Editing a nanobody against a CDGSH iron-sulfur domain protein

The target, a CDGSH iron-sulfur domain-containing protein from Sphingobacteriaceae: MTKTKLTINENGSLRVEGEFEIVDKNGTPYGLDGRTVVSICRCGLSSKKPFCDGSHKGHFEHEAIAFDLPPKK

The starting nanobody: QVQLVESGGGLVQPGGSLRLSCAASGFISSISVVAWFRQAPGKEREGVSWLNVDYGLTTYVDSVKDRFTISRHNANNTVYLQMNMLKPEDTAIYYCAAVDANRVLDGNDEYDYWGQGTQVTVSS

The predicted pose of the binder on its target:
């Protein structure tokens, strides 16, 4: 039994590890070619969106420190 | 095999200028970012300037803003760092580095290619 893990990298991408599917706006899956690890763009500059291409380097800042969401209503 | 080679370093007086070149040998088709780093004696290596290849966006560390300009010549895969109004604190070994977008897809978050460095010395 494995949880899918999402890691927010400081100044960088969203790393996704485990068993998952990524779909477009119509619900069509992106082809992952057997990958169980991918990196998702957070900086908005990737030419391979939604996937990271490294464009965040030198252009994106975020400390990526965890906090609690407010209580559900 | 990709190799990066820096050139254009040397000795210059304060207020002078140098233009560094970073040339690639070998085939590079998926480079997303090229950057310049520098390392002064006894200090940690620091980033200086970044060029996003696809969008042409450039950024600089504050200490070199308005003095340094990063640019790229597409025809020969060469990236330049124009260094104007040089100061003694700019003395360092300068390295170019590049990010391979394909390695990032597979979870790598490092600069994939590095040059061996070129010395810049600013003194009277």
């Amino acid at each position: 039994m494995t949880k899918t893990k999402l890691t927010i990298n400081e100044n960088g991408s969203l790393r996704v590890e485990g068993e998952f599917e990524i779909v477009d706006k119509n619900g069509t899956p992106y082809g992952l070619d057997g990958r169980t690890v991918v990196s998702i763009c957070r900086c908005g500059l990737s030419s391979k969106k939604p996937f990271c291409d490294g464009s965040h380097k030198g252009h994106f800042e975020h400390e990526a420190i965890a906090f609690d969401l407010p209580p559900k209503k | 095999q990709v190799q990066l080679v820096e050139s254009g370093g040397g000795l210059v007086q304060p207020g002078g200028s140098l233009r560094l070149s970073c040339a690639a040998s070998g085939f590079i088709s998926s480079i997303s970012v090229v950057a310049w780093f520098r390392q002064a004696p006894g200090k940690e290596r620091e980033g200086v300037s970044w060029l996003n290849v696809d969008y042409g966006l450039t950024t600089y560390v504050d200490s070199v803003k308005d003095r340094f300009t990063i640019s790229r010549h597409n025809a020969n895969n060469t990236v330049y760092l124009q260094m104007n109004m040089l100061k003694p604190e700019d003395t360092a070994i300068y390295y170019c580095a590049a990010v391979d977008a394909n390695r990032v897809l597979d979870g790598n978050d490092e600069y994939d290619y590095w040059g061996q460095g070129t010395q810049v010395t600013v003194s009277s």

The site is mostly the target's loop from Leu45 to His59, with Arg35 and strand residues including Asn9, Ser13, Arg15 and Ser39 alongside. All structures and binding outcomes here come from computation, not measurement. Numbering is sequential along each chain rather than by an antibody scheme. Target residues are marked as such, and the rest belong to the nanobody. Each design is built on and compared with the incumbent, the best design so far.

Design 1 makes p.Leu57Phe and p.Thr58Pro in CDR2, where Leu57 rests on target Leu45 and Thr58 grazes target His59. In models of the complex, this variant binds about as favorably as the incumbent, which stays. Phe57 trades its predecessor's packing for a backbone hydrogen bond to target His59, perhaps an even exchange.

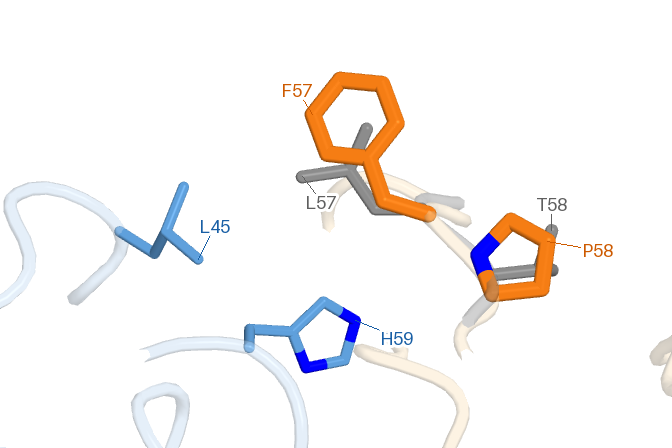
Edits p.Leu57Phe and p.Thr58Pro near target Leu45 and His59, with old side chains gray, new ones orange and target residues blue. Dashes in these pictures mark polar contacts in a single prediction; the text goes by what most predictions agree on, which may be fewer bonds.

Design 2 replaces the same leucine with p.Leu57Arg. If we introduce this edit, we see steady predicted binding, and the incumbent stays. Arg57 lies against target Leu45 and His59, its long aliphatic stem probably standing in for leucine.

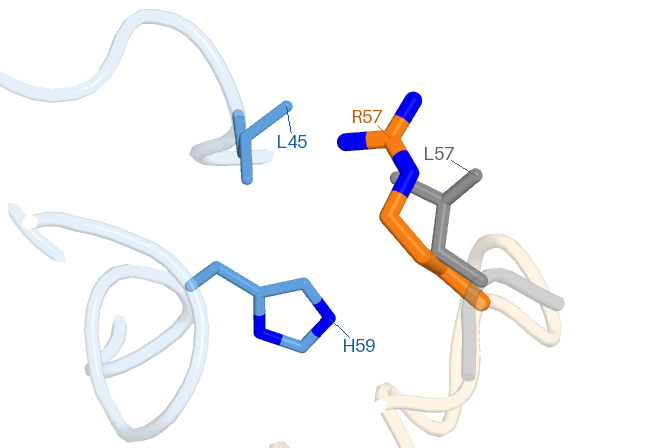
Edit p.Leu57Arg near target Leu45 and His59.

Design 3 pairs p.Ser32His in CDR1 with p.Asn52Ser in CDR2. Ser32 hydrogen-bonds to the backbone of target Asp53, and Asn52 to target Ser55. The prediction: a worse binder, so we discard it. The model cannot place this variant reliably. A bulkier residue at 32 or a shorter one at 52 could spoil those bonds, but that is conjecture.

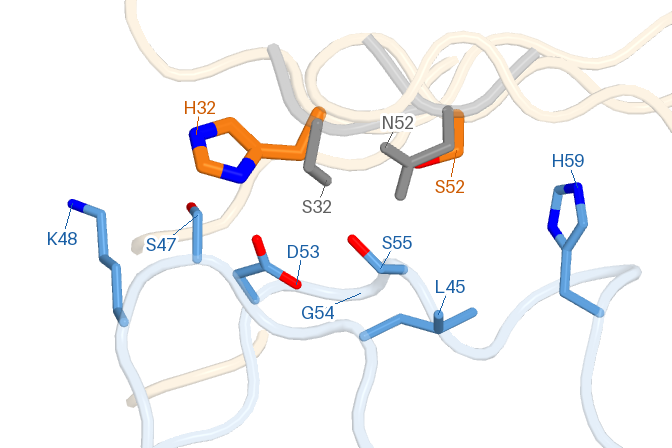
Edits p.Ser32His and p.Asn52Ser near target Asp53 and Ser55.

Design 4 combines p.Thr59Tyr in CDR2 with p.Asp109Glu in CDR3. Thr59 touches target His59 and hydrogen-bonds to the backbone of target Gly58, while Asp109 bonds to target His56 and forms a salt bridge with target Lys57. Here is what the pair does: it raises predicted affinity, giving a new incumbent. Tyr59 packs against target His59. Glu109 loses the salt bridge but, being longer, reaches target Asn9 and Ser13 while still holding target His56. The backbones of Val104 and Leu105 also gain bonds to target Ser39. Either edit could be responsible.

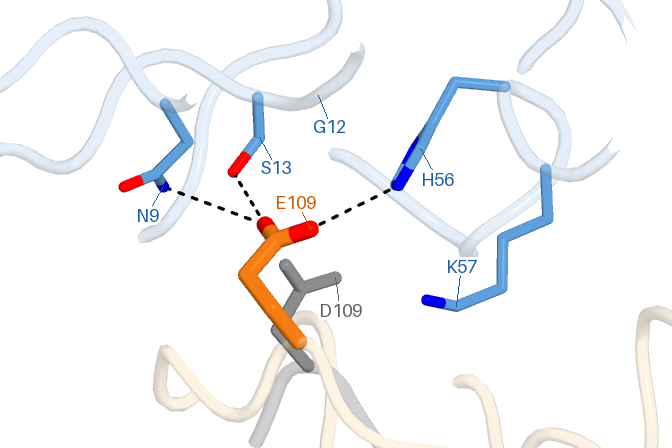
Edit p.Asp109Glu near target Asn9, Ser13, His56 and Lys57.

Design 5 makes p.Asp54Arg in CDR2 and p.Leu105Arg in CDR3. Asp54 hydrogen-bonds to target Ser47 and sits near the like-charged target Asp53; Leu105 lies on target Phe51. The computed effect on binding is detrimental, and neither edit is kept. Arg54 loses that bond and meets another like charge, target Lys49, while Arg105 leaves target Phe51 for target Cys52 and Asp53. Tyr59 also loses its packing, so this particular arrangement may matter more than either arginine itself.

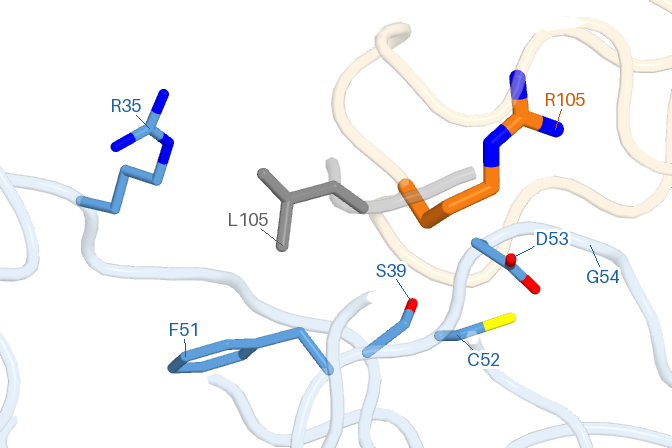
Edit p.Leu105Arg near target Ser39, Phe51, Cys52 and Asp53.

Design 6 applies p.Leu57Met to the leucine resting on target Leu45. In the modelled complex, the variant binds about as well as the incumbent and is set aside. Met57 makes the same contact, suggesting that this position accepts various sizeable side chains.

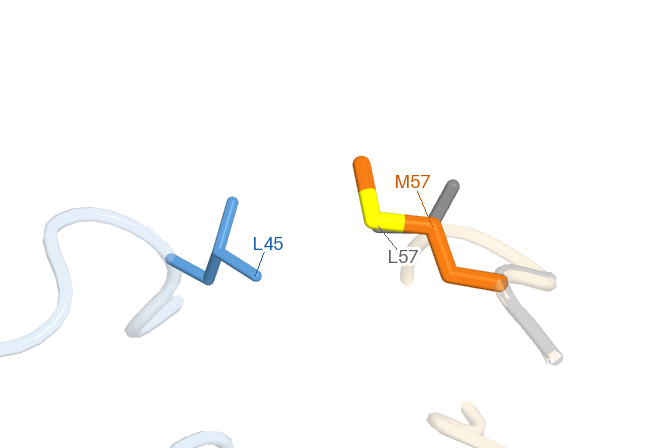
Edit p.Leu57Met beside target Leu45.

Design 7 makes p.Leu105Trp and p.Glu110Leu in CDR3. Leu105 packs against target Phe51 and pairs its backbone with that of target Ser39; Glu110 only brushes target Lys57. If we introduce both, we see far looser predicted binding, and we drop them. No dependable binding arrangement emerges. Tryptophan's rigid bulk may not fit, though the lost acid could also matter.

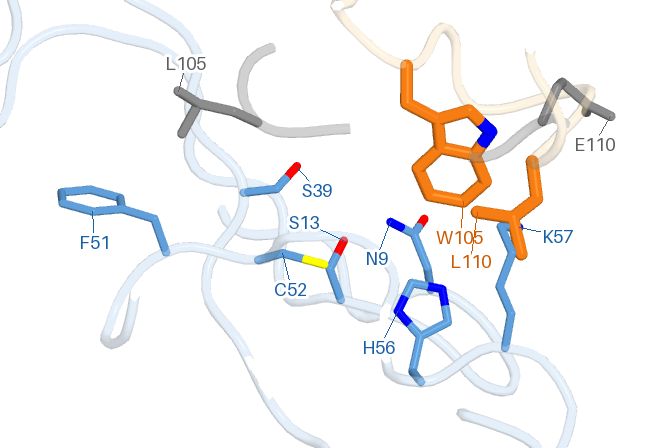
Edits p.Leu105Trp and p.Glu110Leu, laid onto the earlier design's pose, near target Ser39, Phe51 and Lys57.

Design 8 makes p.Arg103Lys at a CDR3 residue with no lasting hold on the target. The prediction: essentially no change in binding, so the incumbent stays. Lys103 is equally unengaged and keeps the charge, which probably explains the indifference.

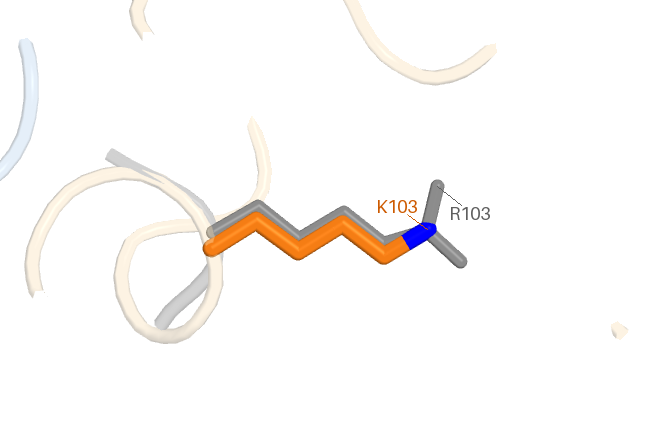
Edit p.Arg103Lys, with no target residue close enough to draw.

Design 9 combines p.Asp54Arg, p.Tyr55Leu and p.Leu57Met. Asp54 bonds to target Ser47 near target Asp53, Tyr55 bonds to the backbones of target Leu45 and Ser46, and both Tyr55 and Leu57 pack against target Leu45. Here is what the trio does: it raises predicted affinity and becomes the incumbent. Arg54 now hydrogen-bonds to the backbone of target Leu45, Leu55 and Met57 cover that residue's side chain, and Glu109 gains a salt bridge with target Lys57. Arginine may be taking over tyrosine's backbone bond while removing an acid-acid repulsion. Its different showing in design 5 suggests that it depends on its neighbors.

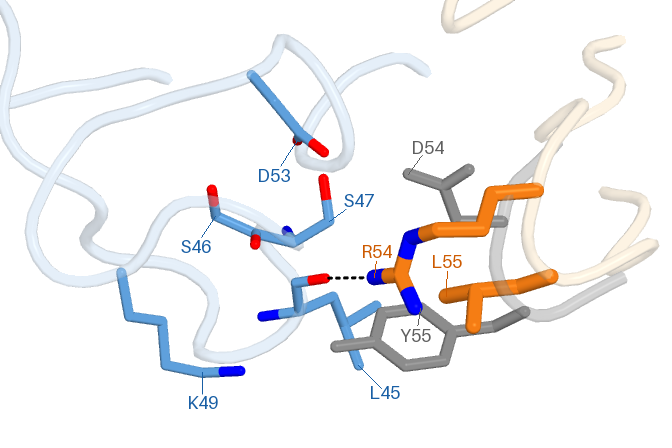
Edits p.Asp54Arg and p.Tyr55Leu near target Leu45, Ser46, Ser47 and Asp53.

Design 10 makes p.Ala101Leu and p.Glu109Arg in CDR3. Ala101 touches target Asp53, and Glu109 bonds to target Ser13, His56 and Lys57. The predicted effect on binding is strongly detrimental, and the incumbent stands. Leu101 adds contact with target Lys48, but Arg109 loses the salt bridge and the bonds to target Ser13 and His56. Reversing the charge beside a lysine is a likely cause, although leucine may contribute.

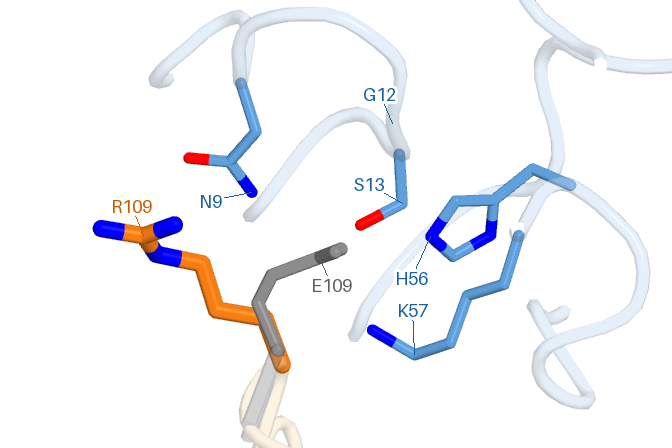
Edit p.Glu109Arg near target Ser13, His56 and Lys57.

Design 11 makes p.Asn52Ile, p.Tyr59Arg and, in CDR3, p.Asn102Trp. Asn52 and Asn102 hydrogen-bond to target Ser55 and Lys48 respectively, and Tyr59 covers target Gly58 and His59. In the models, this variant binds less favorably than the incumbent and is discarded. Ile52 and Trp102 still touch those partners but no longer bond to them. Arg59 gains a salt bridge with target Glu61, apparently too little to compensate.

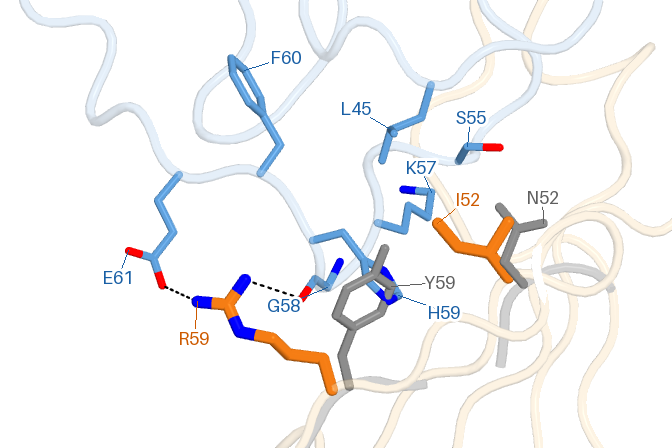
Edits p.Tyr59Arg and p.Asn52Ile near target Ser55, Gly58, His59 and Glu61.

Design 12 pairs p.Leu55Gly with p.Ala101Leu, at residues touching target Leu45 and Asp53 respectively. If we introduce them, we see looser predicted binding, so neither is kept. Gly55 has no side chain to cover target Leu45. Leu101 still touches target Asp53, but Val104 and Leu105 lose their backbone bonds to target Ser39. Val104 also lost that bond in design 10, hinting that bulk at 101 displaces the loop.

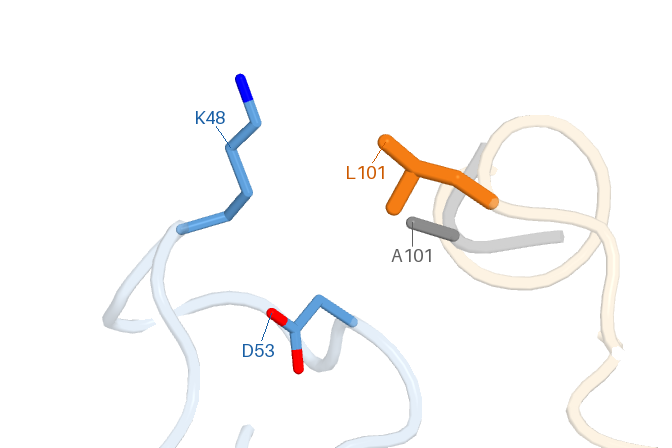
Edit p.Ala101Leu near target Lys48 and Asp53.

Design 13 makes p.Ala101Ser and p.Asp106Tyr. Ala101 sits against target Asp53, and Asp106 forms a salt bridge with target Arg35. The prediction: little change in binding, leaving the incumbent in place. Ser101 adds a hydrogen bond to target Lys48, while Tyr106 merely skims target Arg35 and Val37. Either the salt bridge is worth little or the new bond offsets its loss.

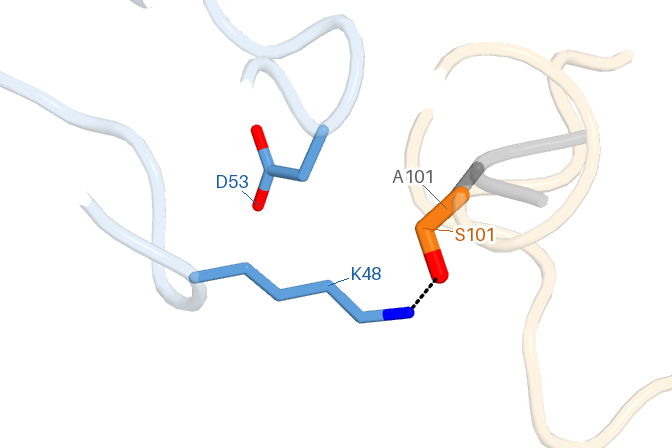
Edit p.Ala101Ser near target Lys48 and Asp53.

Design 14 restores starting residues with p.Met57Leu and p.Tyr59Thr. Met57 rests on target Leu45, and Tyr59 on target Gly58 and His59. Here is what the pair does: it lowers predicted affinity, and we reject it. Both replacements keep the packing and even add hydrogen bonds, so the contacts do not explain the loss. Since leucine and methionine were interchangeable at 57 in design 6, suspicion falls on losing tyrosine.

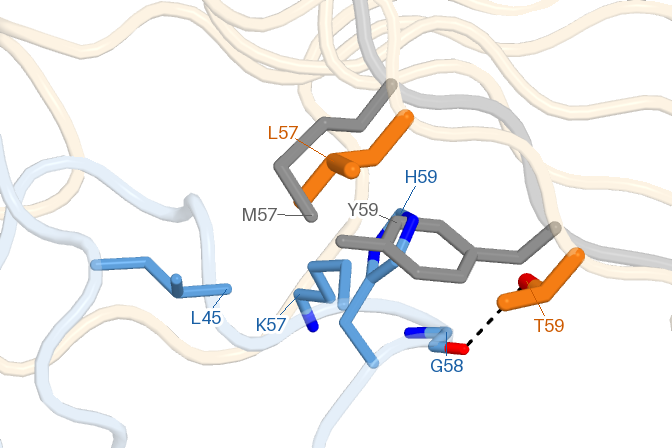
Edits p.Tyr59Thr and p.Met57Leu near target Leu45, Gly58 and His59.

Design 15 changes only the tyrosine lying over target Gly58 and His59, with p.Tyr59Met. The computed effect on binding is detrimental, so Tyr59 stays. Methionine touches the same residues, yet this single edit shows that tyrosine is preferred. A flat ring may fit this surface better than methionine, threonine or arginine.

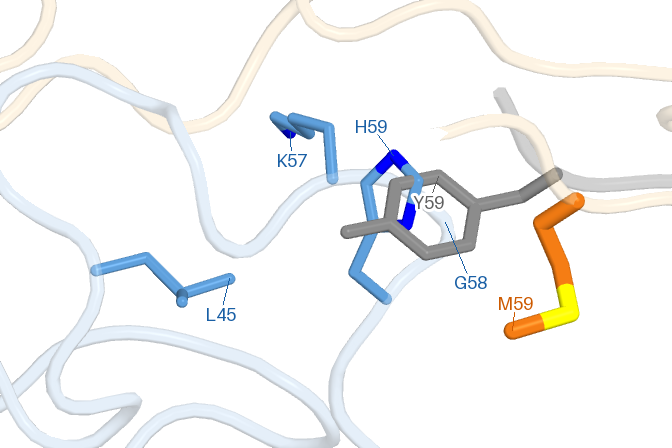
Edit p.Tyr59Met near target Gly58 and His59.

Design 16 makes p.Gly107Lys in CDR3, where the glycine backbone hydrogen-bonds to target Arg15 and Ser39. In the modelled complex, the variant binds about as favorably as the incumbent, which remains. Lys107 makes no persistent contact, but Ala101 gains a bond to target Lys48 and Asn108 to target Asn9. The loop seems to resettle at little net cost.

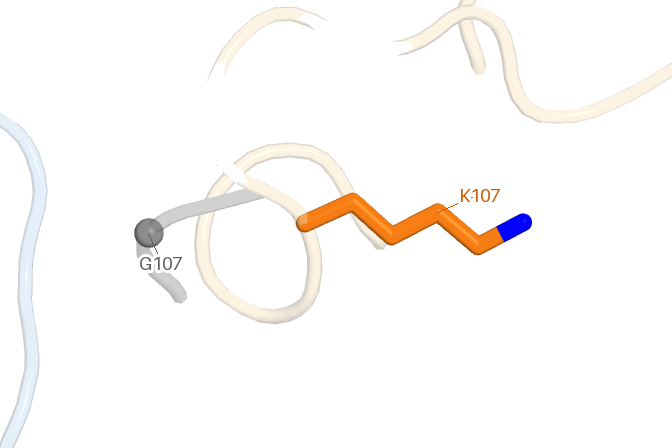
Edit p.Gly107Lys, with the old binder laid onto the new pose and no target residue close enough to draw.

Design 17 makes p.Val104Met in CDR3. Val104 packs against target Cys52, Asp53 and Gly54, with its backbone bonded to target Ser39. If we introduce this edit, we see tighter predicted binding, and it is carried forward. Met104 keeps those contacts and extends to target His56, while Glu109 gains a hydrogen bond to target Asn9. The longer, flexible side chain probably fills space that valine leaves empty.

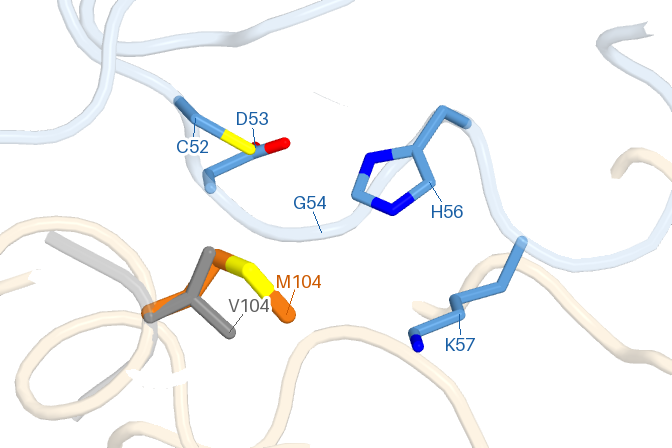
Edit p.Val104Met near target Cys52, Asp53, Gly54 and His56.

Design 18 pairs p.Leu105Arg with p.Asp112Ser in CDR3. Leu105 lies on target Phe51 with its backbone bonded to target Ser39, while Asp112 has no regular target partner. The prediction: a better binder, and a new incumbent. Ser112 stays out of contact. Arg105 keeps its hold on target Phe51, unlike in design 5, and adds a backbone bond to target Cys52. These may outweigh the nearby positive charges of target Arg35 and Lys48, but the two edits cannot be separated.

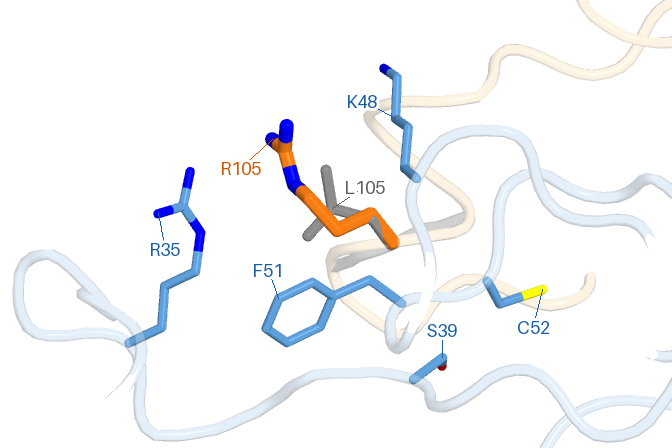
Edit p.Leu105Arg near target Arg35, Ser39, Lys48, Phe51 and Cys52.

Design 18 is the best overall, with a confidently modelled interface and far better predicted binding than the start. It carries p.Asp54Arg, p.Tyr55Leu, p.Leu57Met, p.Thr59Tyr, p.Val104Met, p.Leu105Arg, p.Asp109Glu and p.Asp112Ser.

Its sequence: QVQLVESGGGLVQPGGSLRLSCAASGFISSISVVAWFRQAPGKEREGVSWLNVRLGMTYYVDSVKDRFTISRHNANNTVYLQMNMLKPEDTAIYYCAAVDANRMRDGNEEYSYWGQGTQVTVSS

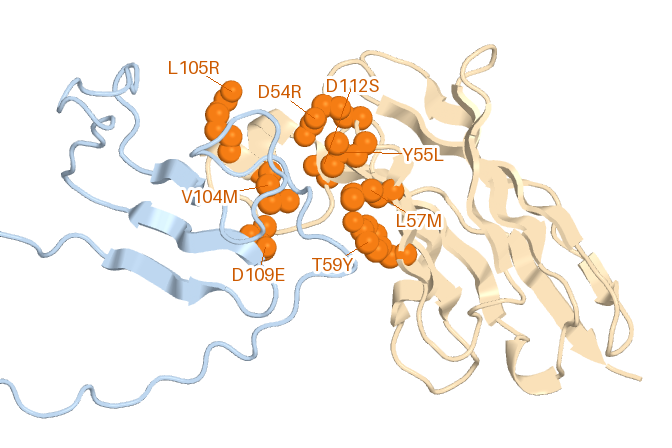
The whole final complex, with the target pale blue, the binder pale orange and side chains that differ from the start as orange spheres.

For this target, the predictions most directly favor tyrosine at 59, over target Gly58 and His59, and methionine at 104, along target Cys52 to His56. Evidence from combined edits also favors glutamate at 109, reaching target Asn9, Ser13 and His56, and arginine at 54 together with leucine at 55 around target Leu45. At 105 they favor leucine or, in the final setting, arginine, lying on target Phe51 with the backbone paired to target Ser39. Ser32, Asn52 and Asn102 supply hydrogen bonds that seem worth keeping, and 101 seems best left small. Positions 57, 103, 106 and 107 tolerate the replacements tried. The predictions argue against methionine at 59 and, less certainly because other edits came with them, against arginine at 109, tryptophan at 105, leucine at 101, glycine at 55 and hydrophobic replacements for Asn52 and Asn102.